User: One arginine on a loop of this bacterial thioesterase is ringed by aspartates from a designed antibody Fv. What else makes up the interface?

Target: MFRVTIAVRADDLDPNGHVRGPAYLAYADHARWVCVRAAGIDPADLAARRIGPVNLETTVRFHRELVPGSEVSVSCEFRYSEGKTSRVEQEFRTPDGTLVASVSSVSGLLDLDRRRLLPGPGAYWQELAARPELLGLAPKTT

Starting antibody: VH: QVQLVQSGAEVKKPGASVKVSCKASGYNFTTYMMHWVRQAPGQGLEWMGYIFPKSGTTKYNEKFKGKATMTSDTSASTAYMELSSLRSDDTAVYYCARPLGKYDIPFAYWGQGTTVTVSS VL: DIVMTQSPSTLSASVGDRVTITCKASQSIDDDLAWYQQKPGKAPKLLISDAKKLVSGVPSRFSGSGSGTEFTLTISSLQPDDFATYFCQQLETISRTFGQGTKLEIK

Predicted complex (target, then binder):
Amino acid sequence: MFRVTIAVRADDLDPNGHVRGPAYLAYADHARWVCVRAAGIDPADLAARRIGPVNLETTVRFHRELVPGSEVSVSCEFRYSEGKTSRVEQEFRTPDGTLVASVSSVSGLLDLDRRRLLPGPGAYWQELAARPELLGLAPKTT
Amino acid sequence: QVQLVQSGAEVKKPGASVKVSCKASGYNFTTYMMHWVRQAPGQGLEWMGYIFPKSGTTKYNEKFKGKATMTSDTSASTAYMELSSLRSDDTAVYYCARPLGKYDIPFAYWGQGTTVTVSS
Amino acid sequence: DIVMTQSPSTLSASVGDRVTITCKASQSIDDDLAWYQQKPGKAPKLLISDAKKLVSGVPSRFSGSGSGTEFTLTISSLQPDDFATYFCQQLETISRTFGQGTKLEIK
Repeated sequence: MFRVTIAVRADDLDPNGHVRGPAYLAYADHARWVCVRAAGIDPADLAARRIGPVNLETTVRFHRELVPGSEVSVSCEFRYSEGKTSRVEQEFRTPDGTLVASVSSVSGLLDLDRRRLLPGPGAYWQELAARPELLGLAPKTT
Repeated sequence: QVQLVQSGAEVKKPGASVKVSCKASGYNFTTYMMHWVRQAPGQGLEWMGYIFPKSGTTKYNEKFKGKATMTSDTSASTAYMELSSLRSDDTAVYYCARPLGKYDIPFAYWGQGTTVTVSS
Repeated sequence: DIVMTQSPSTLSASVGDRVTITCKASQSIDDDLAWYQQKPGKAPKLLISDAKKLVSGVPSRFSGSGSGTEFTLTISSLQPDDFATYFCQQLETISRTFGQGTKLEIK
């Protein structure tokens, strides 16, 4: 399972030294982009093709607090529909495997010129990626 | 001018197979999906699936999984759709179609159609 | 699957008439709808994309309207060349479902 390690920043802490709620959204977004890049998709390639992912809905569930000096491992599990949306399920775990938070996101793939979401976004991710298996899609044949 | 030219009509017996070709010209064949659409006699249009010619990646309408196989030959700018284990209810006109643009999914360019007749 | 239902199934009209064909979707498809014209023995021809956008080279007597679940194709003044079967198509999902067709016949 592909995971992204994120070091907790001082700016992400409240006065009690705990990670603020909004920071989890930033960590989740960063992890999603790292995964997309690891699959071989550069944001510049998306820009050149005039398409881009957009978030439509994000839900954060908090299970345990995350304290100063911590690292979190953030997973990304991608799921696709036949319609215009896809989902990403993300788990935040400490190095000992403890689940501290989860994020569920709904996203689309936007045609930037027509300003329309594309149906079946998985088809376009499949075609763009060098390693589509990192995005939950079928591996390319050799 | 974008053109899609399909192979000629076919008459087959039940149990046989048929491979319909669709030769593309006037554009970069690898840039666009190629779709296949069925029209049974006196009936409406039915989407069968697509292929991305560059990678060979396909998506099938569930109704046609196991019946249809879509392939392409990029050196010949040609898409293929093969129907196996033919039955009389596979009798139809089969069209290849290309989207209006890379991301615009209405079918702007169509082949002339290939009539496949299955009779005993 | 999104079901597309056209009405009427058959429409008789005369040259010069204004006609309207309706397409209903089983769920909202916003404006992700296309209209096609098909003559006997010929491949379909794309007329309208995005519910209302006339495709280049299509005569201005054709127009589309609607959004959500109900859409119309209007021909403002029928010409002899317009007697054909018309199909709508939803573009909201990858399955791209077509309506059953409306046959426009000369009266």

Advisor: That is target Arg116, in a basic patch with Lys84 and Arg114 that pairs with light-chain Asp31, Asp32, Asp50 and Glu92. The heavy chain covers target Pro119 and helical residues including Arg49, Ala123, Tyr124 and Glu127. Both chains reach target Glu82.

All complexes here are modeled, and the binding outcomes are predicted from them, not measured. Numbering runs sequentially along each chain.

User: What happens with heavy-chain Pro99 to Ala, Lys102 to Arg and Tyr103 to Asp, plus light-chain Val55 to Gln?

Advisor: Tyr103 rests against target Arg49, Ile51, Leu118 and Tyr124, Lys102 grazes Arg49, and the others make no steady contact. The variant greatly underperforms the parent sequence in silico. It has no reliable pose, so contacts cannot show which substitution is responsible.

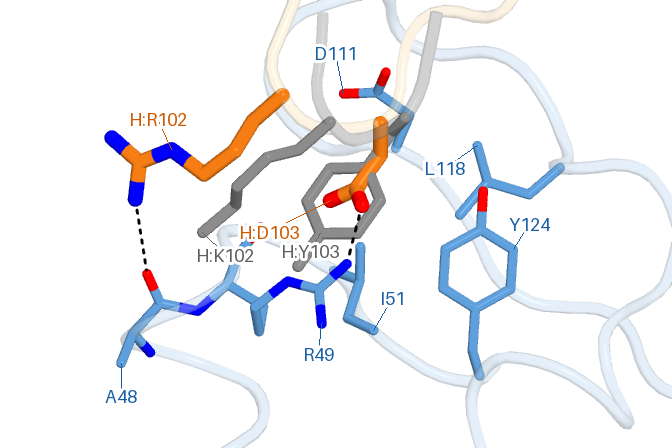
Heavy-chain Tyr103 to Asp and Lys102 to Arg, old side chains gray and new ones orange, with target Arg49, Ile51, Leu118 and Tyr124 in blue. In every panel, a dashed line is a polar contact in that particular model; a bond that most other predictions lack is treated as absent in the text.

User: And heavy-chain Thr31 to Ser, Thr57 to Val and Lys102 to Arg, with light-chain Thr93 to Ser?

Advisor: Thr93 lies against target Glu82, Thr57 brushes target Gln126 and Glu127, Lys102 grazes target Arg49, and Thr31 has no steady partner. Conservative as the substitutions are, the variant underperforms by a wide margin, with no dependable pose to explain why.

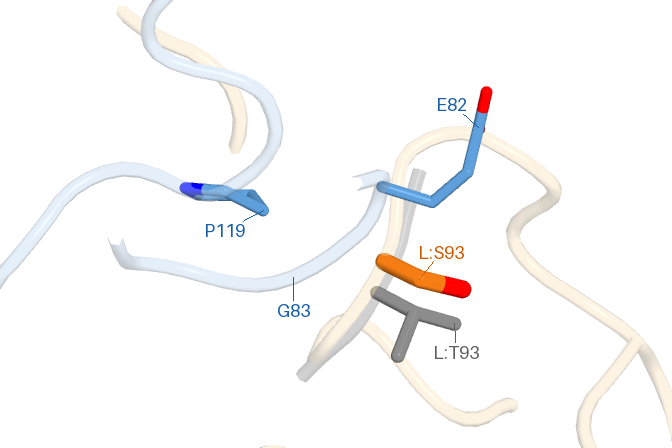
Light-chain Thr93 to Ser beside target Glu82, Gly83 and Pro119.

User: What about heavy-chain Phe52 to Arg and Ser55 to Asp, with light-chain Asp50 to Ser?

Advisor: Phe52 covers target Ala123 and Glu127, Ser55 hydrogen-bonds to that glutamate, and Asp50 forms salt bridges with target Arg114 and Arg116. This set underperforms heavily, and its placement is uncertain. Putting an acid beside a glutamate while removing one from the arginines may contribute.

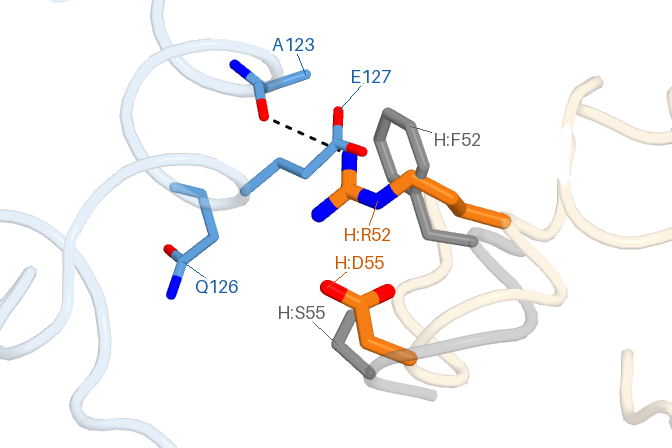
Heavy-chain Phe52 to Arg and Ser55 to Asp near target Ala123, Gln126 and Glu127.

User: Heavy-chain Tyr50 to Arg and Lys54 to Phe, with light-chain Ile94 to Thr?

Advisor: Tyr50 and Lys54 just reach target Ala123 and Glu127, respectively. Ile94 lies against target Glu82, their backbones hydrogen-bonded. In silico, the variant underperforms severely and finds no convincing pose. Threonine could keep a backbone bond, so the cause is unclear.

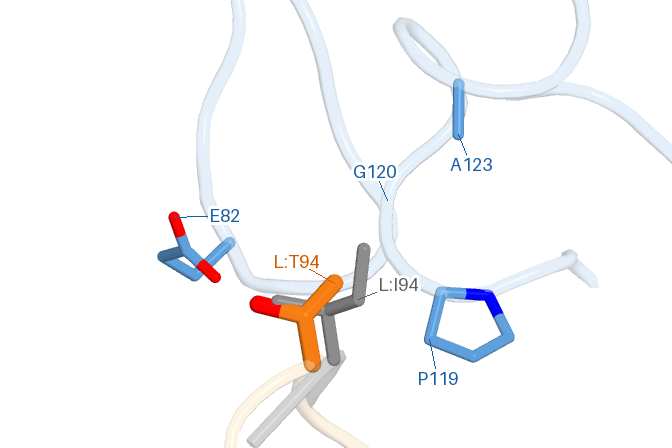
Light-chain Ile94 to Thr, overlaid on the parent's pose, with target Glu82, Pro119, Gly120 and Ala123.

User: How about heavy-chain Pro99 to Leu, Tyr103 to Asp and Ala108 to Glu, with light-chain Leu91 to Thr?

Advisor: Tyr103 occupies the surface around target Ile51 and Leu118, Leu91 skims target Lys84 and Pro119, and the others lack steady contacts. The variant performs about level with the parent sequence, which stays.

Asp103 has no steady partner, and light-chain Glu92 loses its salt bridge to target Lys84, while light-chain Ile94 gains packing against target Pro119 and Gly120. The tyrosine thus seems replaceable despite its broad contacts, though the new packing may be compensating.

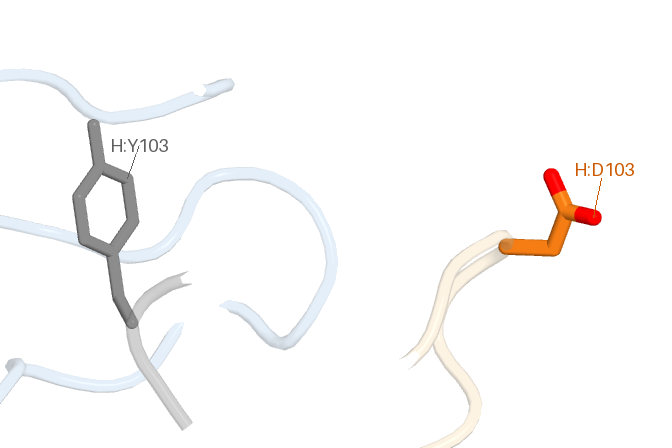
Heavy-chain Tyr103 to Asp, with the parent overlaid on the new pose and no target residue near enough to draw.

User: Heavy-chain Tyr50 to Val and Phe52 to Leu, with light-chain Asp31 to Asn?

Advisor: Both rings meet target Ala123, Tyr50 only lightly, and Asp31 pairs with target Arg116. The result underperforms sharply, without a trustworthy pose. Lost aromatic surface and lost charge are both plausible causes.

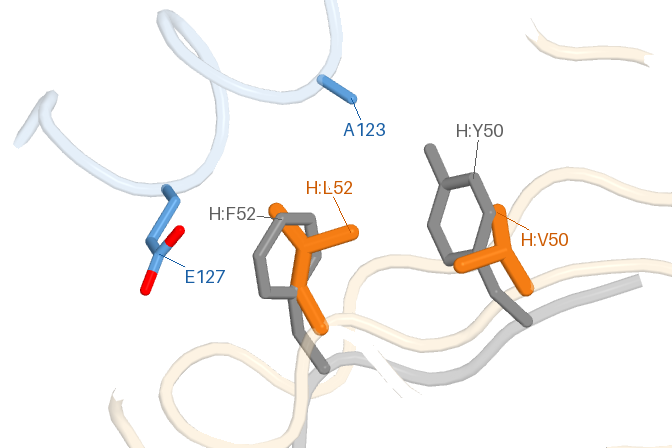
Heavy-chain Phe52 to Leu and Tyr50 to Val beside target Ala123 and Glu127.

User: What of heavy-chain Phe52 to Tyr and Tyr103 to Thr, with light-chain Asp31 to Ile and Asp50 to Arg?

Advisor: The rings lie against the target's helices, and the aspartates pair with its loop arginines. This variant greatly underperforms in silico. No pose is reliable, but an arginine facing target Arg114 and Arg116 would probably be repelled.

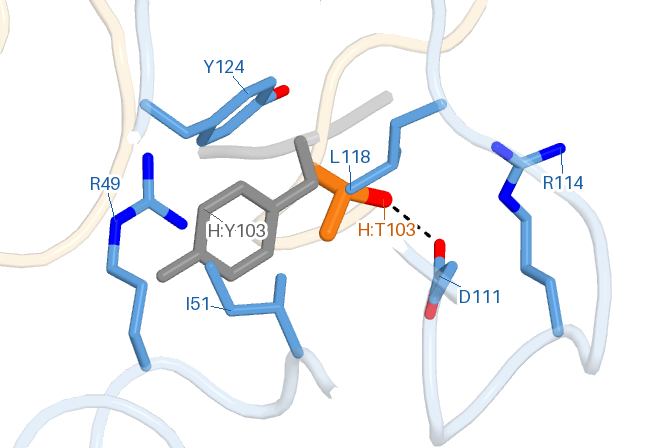
Heavy-chain Tyr103 to Thr among target Arg49, Ile51, Leu118 and Tyr124.

User: Heavy-chain Pro53 to Val and Ile105 to His, with light-chain Lys52 to Thr and Leu91 to Asp?

Advisor: Ile105 sits on target Pro119, Leu91 skims that proline and target Lys84, and the others have no steady partner. The variant underperforms. His105 hydrogen-bonds to target Asp111 and Arg114 instead of covering the proline. Heavy-chain Tyr103 loses target Arg49, while light-chain Ile94 gains target Gly120. The new polar bonds may not repay the lost nonpolar packing.

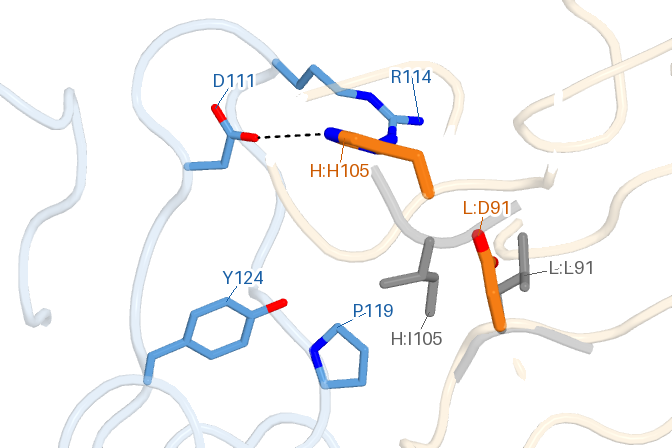
Heavy-chain Ile105 to His and light-chain Leu91 to Asp with target Asp111, Arg114, Pro119 and Tyr124.

User: And heavy-chain Tyr50 to Phe and Phe52 to Val, with light-chain Asp31 to Val?

Advisor: Tyr50 brushes target Ala123, Phe52 covers target Ala123 and Glu127, and Asp31 bridges to target Arg116. The combination underperforms by a large margin and yields no clear pose. Again the ring at 52 and the acid at 31 go together, so their effects cannot be separated.

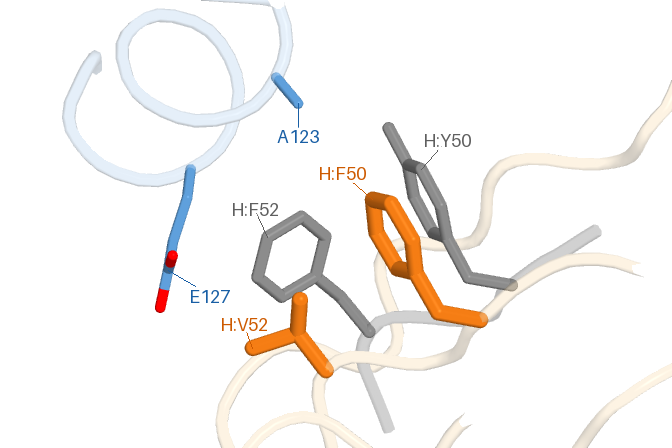
Heavy-chain Phe52 to Val and Tyr50 to Phe near target Ala123 and Glu127.

User: Heavy-chain Met33 to Asp and Phe52 to Ile, with light-chain Asp32 to Gly and Asp50 to Phe?

Advisor: Met33 touches target Tyr124, Phe52 lies on the same helix, and the aspartates together engage target Lys84, Arg114 and Arg116. This variant also underperforms heavily, with no settled placement. Stripping acids from the basic patch and putting charge into a nonpolar contact could each hurt.

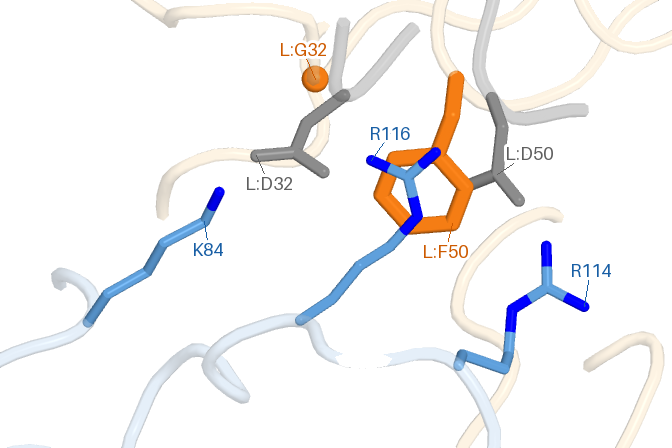
Light-chain Asp50 to Phe and Asp32 to Gly facing target Lys84, Arg114 and Arg116.

User: What about heavy-chain Tyr103 to Asn and Ile105 to Phe, with light-chain Arg96 to Phe?

Advisor: Tyr103 contacts target Arg49, Ile51, Leu118 and Tyr124, Ile105 sits on target Pro119, and Arg96 has no steady partner. The variant greatly outperforms in silico and becomes the parent sequence.

Asn103 hydrogen-bonds to the backbone of target Arg49, rests against target Asp111, and bonds through its own backbone to target Arg114. Both new phenylalanines cover target Pro119, and Phe105 also reaches target Tyr124. Heavy-chain Tyr50, Phe52 and Thr57 gain packing against target Ala123, Arg49 and Gln126, respectively.

Aromatic faces suit proline rings, and removing an arginine near a basic patch may help too, but no single substitution can take the credit.

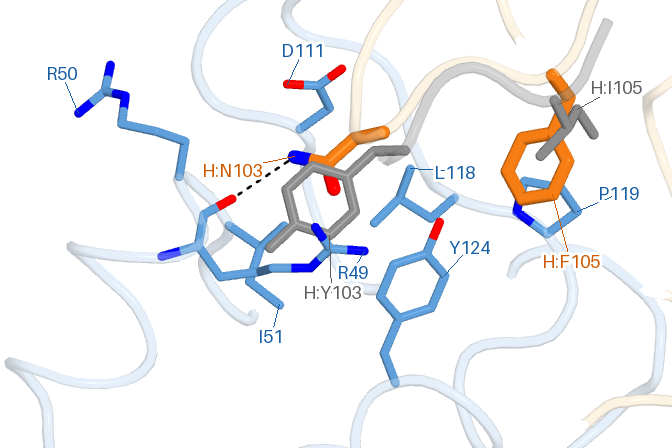
Heavy-chain Tyr103 to Asn and Ile105 to Phe with target Arg49, Asp111, Pro119 and Tyr124.

User: From that parent, heavy-chain Thr57 to Lys, Lys102 to Ala and Phe105 to Gln, with light-chain Ile94 to Trp?

Advisor: Thr57 meets target Gln126 and Glu127, Lys102 now touches target Arg50, Phe105 covers target Pro119 and Tyr124, and Ile94 holds target Glu82. The variant underperforms severely.

Gln105 hydrogen-bonds to target Tyr124, and Trp94 spreads over target Pro119, Gly120, Ala123 and Tyr124. However, heavy-chain Tyr50 and Phe52 lose target Ala123. The bulky tryptophan may gain its contacts by displacing heavy-chain packing.

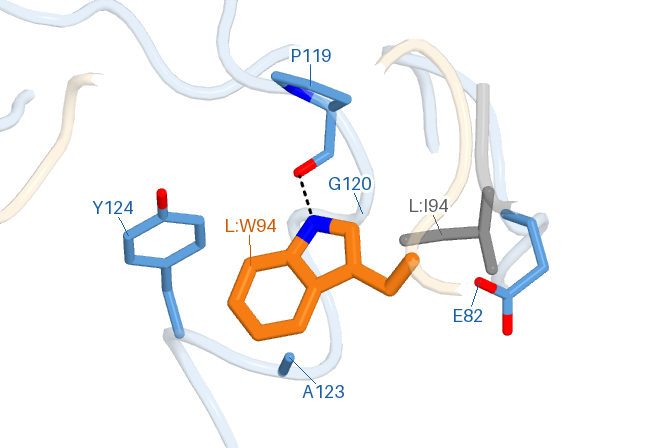
Light-chain Ile94 to Trp with target Glu82, Pro119, Gly120, Ala123 and Tyr124.

User: Heavy-chain Asn103 to Gln, with light-chain Leu91 to Asp and Glu92 to Asp?

Advisor: Asn103 links target Arg49, Asp111 and Arg114, while Glu92 pairs with target Lys84, which Leu91 only skims. In silico, this set underperforms by far.

Gln103 bonds to target Arg49 and Arg50, and Asp91 pairs with target Arg114. But the shorter Asp92 loses the Lys84 salt bridge, and target Glu82 loses heavy-chain Lys59 and lies near the like-charged light-chain Asp1. Disturbed charge pairing may outweigh the new bonds.

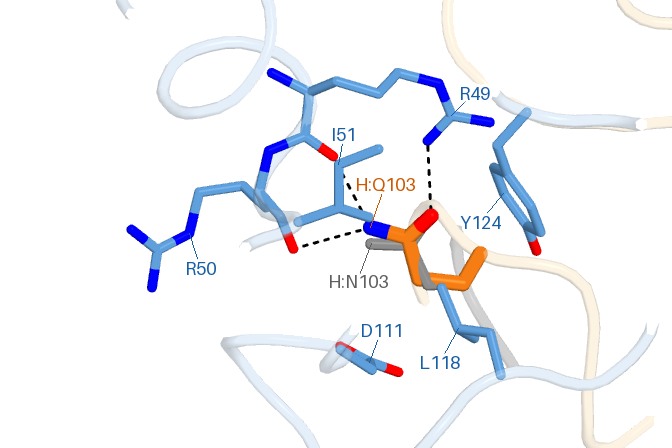
Heavy-chain Asn103 to Gln among target Arg49, Arg50, Asp111 and Leu118.

User: How about heavy-chain Tyr50 to Thr, Asn103 to Glu and Phe105 to Glu, with light-chain Thr93 to Arg?

Advisor: Tyr50 meets target Ala123, Asn103 bonds to target Arg49 and Arg114, Phe105 covers target Pro119 and Tyr124, and Thr93 bonds to the target backbone at Glu82 and Gly83. The variant greatly underperforms.

Glu103 and Glu105 form salt bridges with target Arg49 and Arg114, respectively, but Glu105 also approaches the acidic target Asp111. Arg93 packs without the threonine's hydrogen bonds. The new bridges probably cannot replace the aromatic packing lost at heavy-chain 50, 52 and 105.

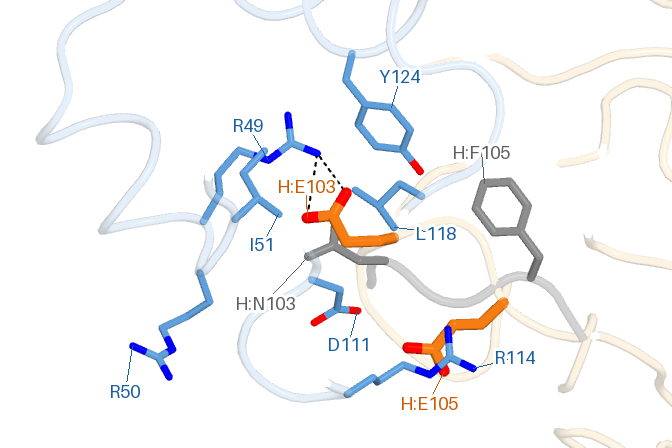
Heavy-chain Asn103 to Glu and Phe105 to Glu with target Arg49, Asp111, Arg114 and Tyr124.

User: Heavy-chain Phe52 to Met, Thr57 to Ala and Phe105 to Asp, with light-chain Leu91 to Val?

Advisor: Phe52 spans target Arg49, Ala123, Tyr124 and Glu127, and Thr57 meets target Gln126 and Glu127. Phe105 covers target Pro119, which Leu91 grazes. This variant underperforms the parent sequence.

Met52 keeps all but the Arg49 contact, while Ala57 and Val91 scarcely reach the target. Asp105 pairs with target Arg114, close to Asp111. As with histidine and glutamate here, leaving the proline for a polar partner seems a poor trade.

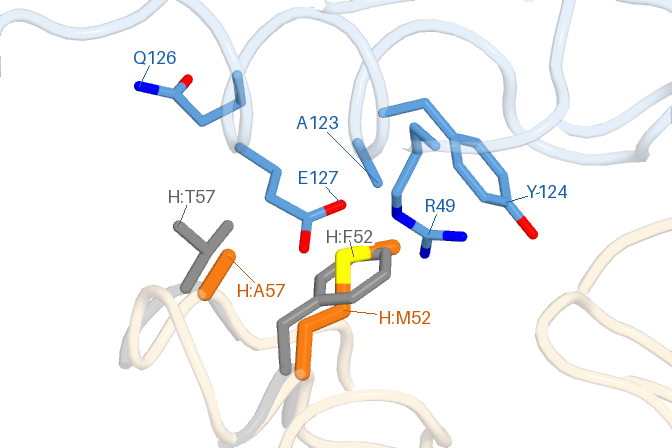
Heavy-chain Phe52 to Met and Thr57 to Ala near target Arg49, Ala123, Gln126 and Glu127.

User: And heavy-chain Thr57 to Val, Thr58 to Ala and Lys102 to Arg, with light-chain Ser95 to Pro?

Advisor: Thr57 rests on target Gln126 and Glu127, Lys102 touches target Arg50, and the others have no steady contact. The variant outperforms in silico and becomes the parent sequence.

Val57 keeps the same partners, Arg102 only brushes target Ala48, Arg49 and Arg50, and Ala58 and Pro95 add no steady contact. The contacts do not explain the gain, though proline might stiffen its loop. Val57 and Arg102 also appear in an earlier variant that greatly underperforms, so the accompanying residues seem to matter.

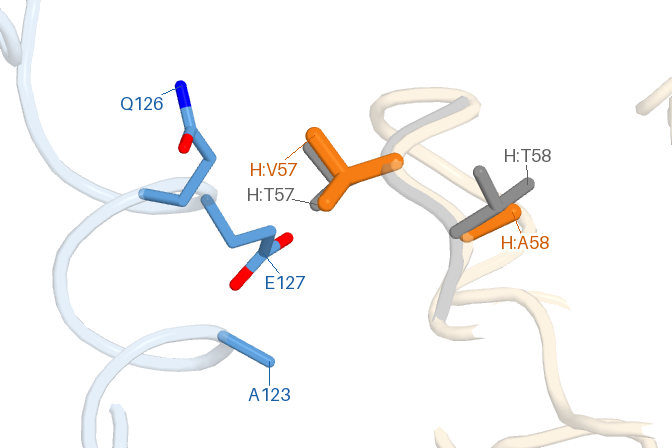
Heavy-chain Thr57 to Val and Thr58 to Ala beside target Ala123, Gln126 and Glu127.

User: Which design is best overall, and what does this target want?

Advisor: That last variant, which far outperforms the starting antibody in silico. It carries heavy-chain Val57, Ala58, Arg102, Asn103 and Phe105, with light-chain Pro95 and Phe96, and its interface is predicted with confidence.

Final antibody: VH: QVQLVQSGAEVKKPGASVKVSCKASGYNFTTYMMHWVRQAPGQGLEWMGYIFPKSGVAKYNEKFKGKATMTSDTSASTAYMELSSLRSDDTAVYYCARPLGRNDFPFAYWGQGTTVTVSS VL: DIVMTQSPSTLSASVGDRVTITCKASQSIDDDLAWYQQKPGKAPKLLISDAKKLVSGVPSRFSGSGSGTEFTLTISSLQPDDFATYFCQQLETIPFTFGQGTKLEIK

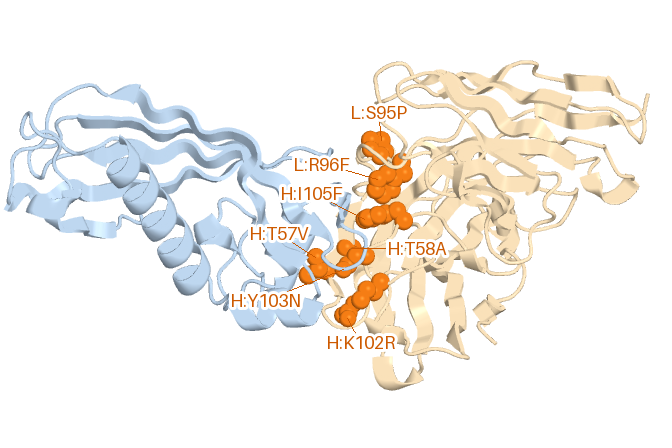
The whole final complex, target pale blue and antibody pale orange, with side chains that differ from the start as orange spheres.

The predictions favor an aromatic center: heavy-chain Phe105 and light-chain Phe96 over target Pro119, with heavy-chain Tyr50 and Phe52 against the helix bearing target Ala123 and Tyr124. Beside it, a short, neutral asparagine at heavy-chain 103 hydrogen-bonds to target Arg49 and Arg114.

Around that center, they favor matched polar partners. Light-chain Asp31, Asp32, Asp50 and Glu92, with heavy-chain Asp104, face target Lys84, Arg114 and Arg116. Heavy-chain Lys59 and the backbone of light-chain Ile94 hold target Glu82, and heavy-chain Ser55 bonds to target Glu127.

They disfavor variants that remove those light-chain acids, replace heavy-chain Phe52, or put a polar residue at heavy-chain 105. Each preference is inferred from grouped substitutions, but together they argue against adding hydrogen bonds or salt bridges at the expense of the central packing.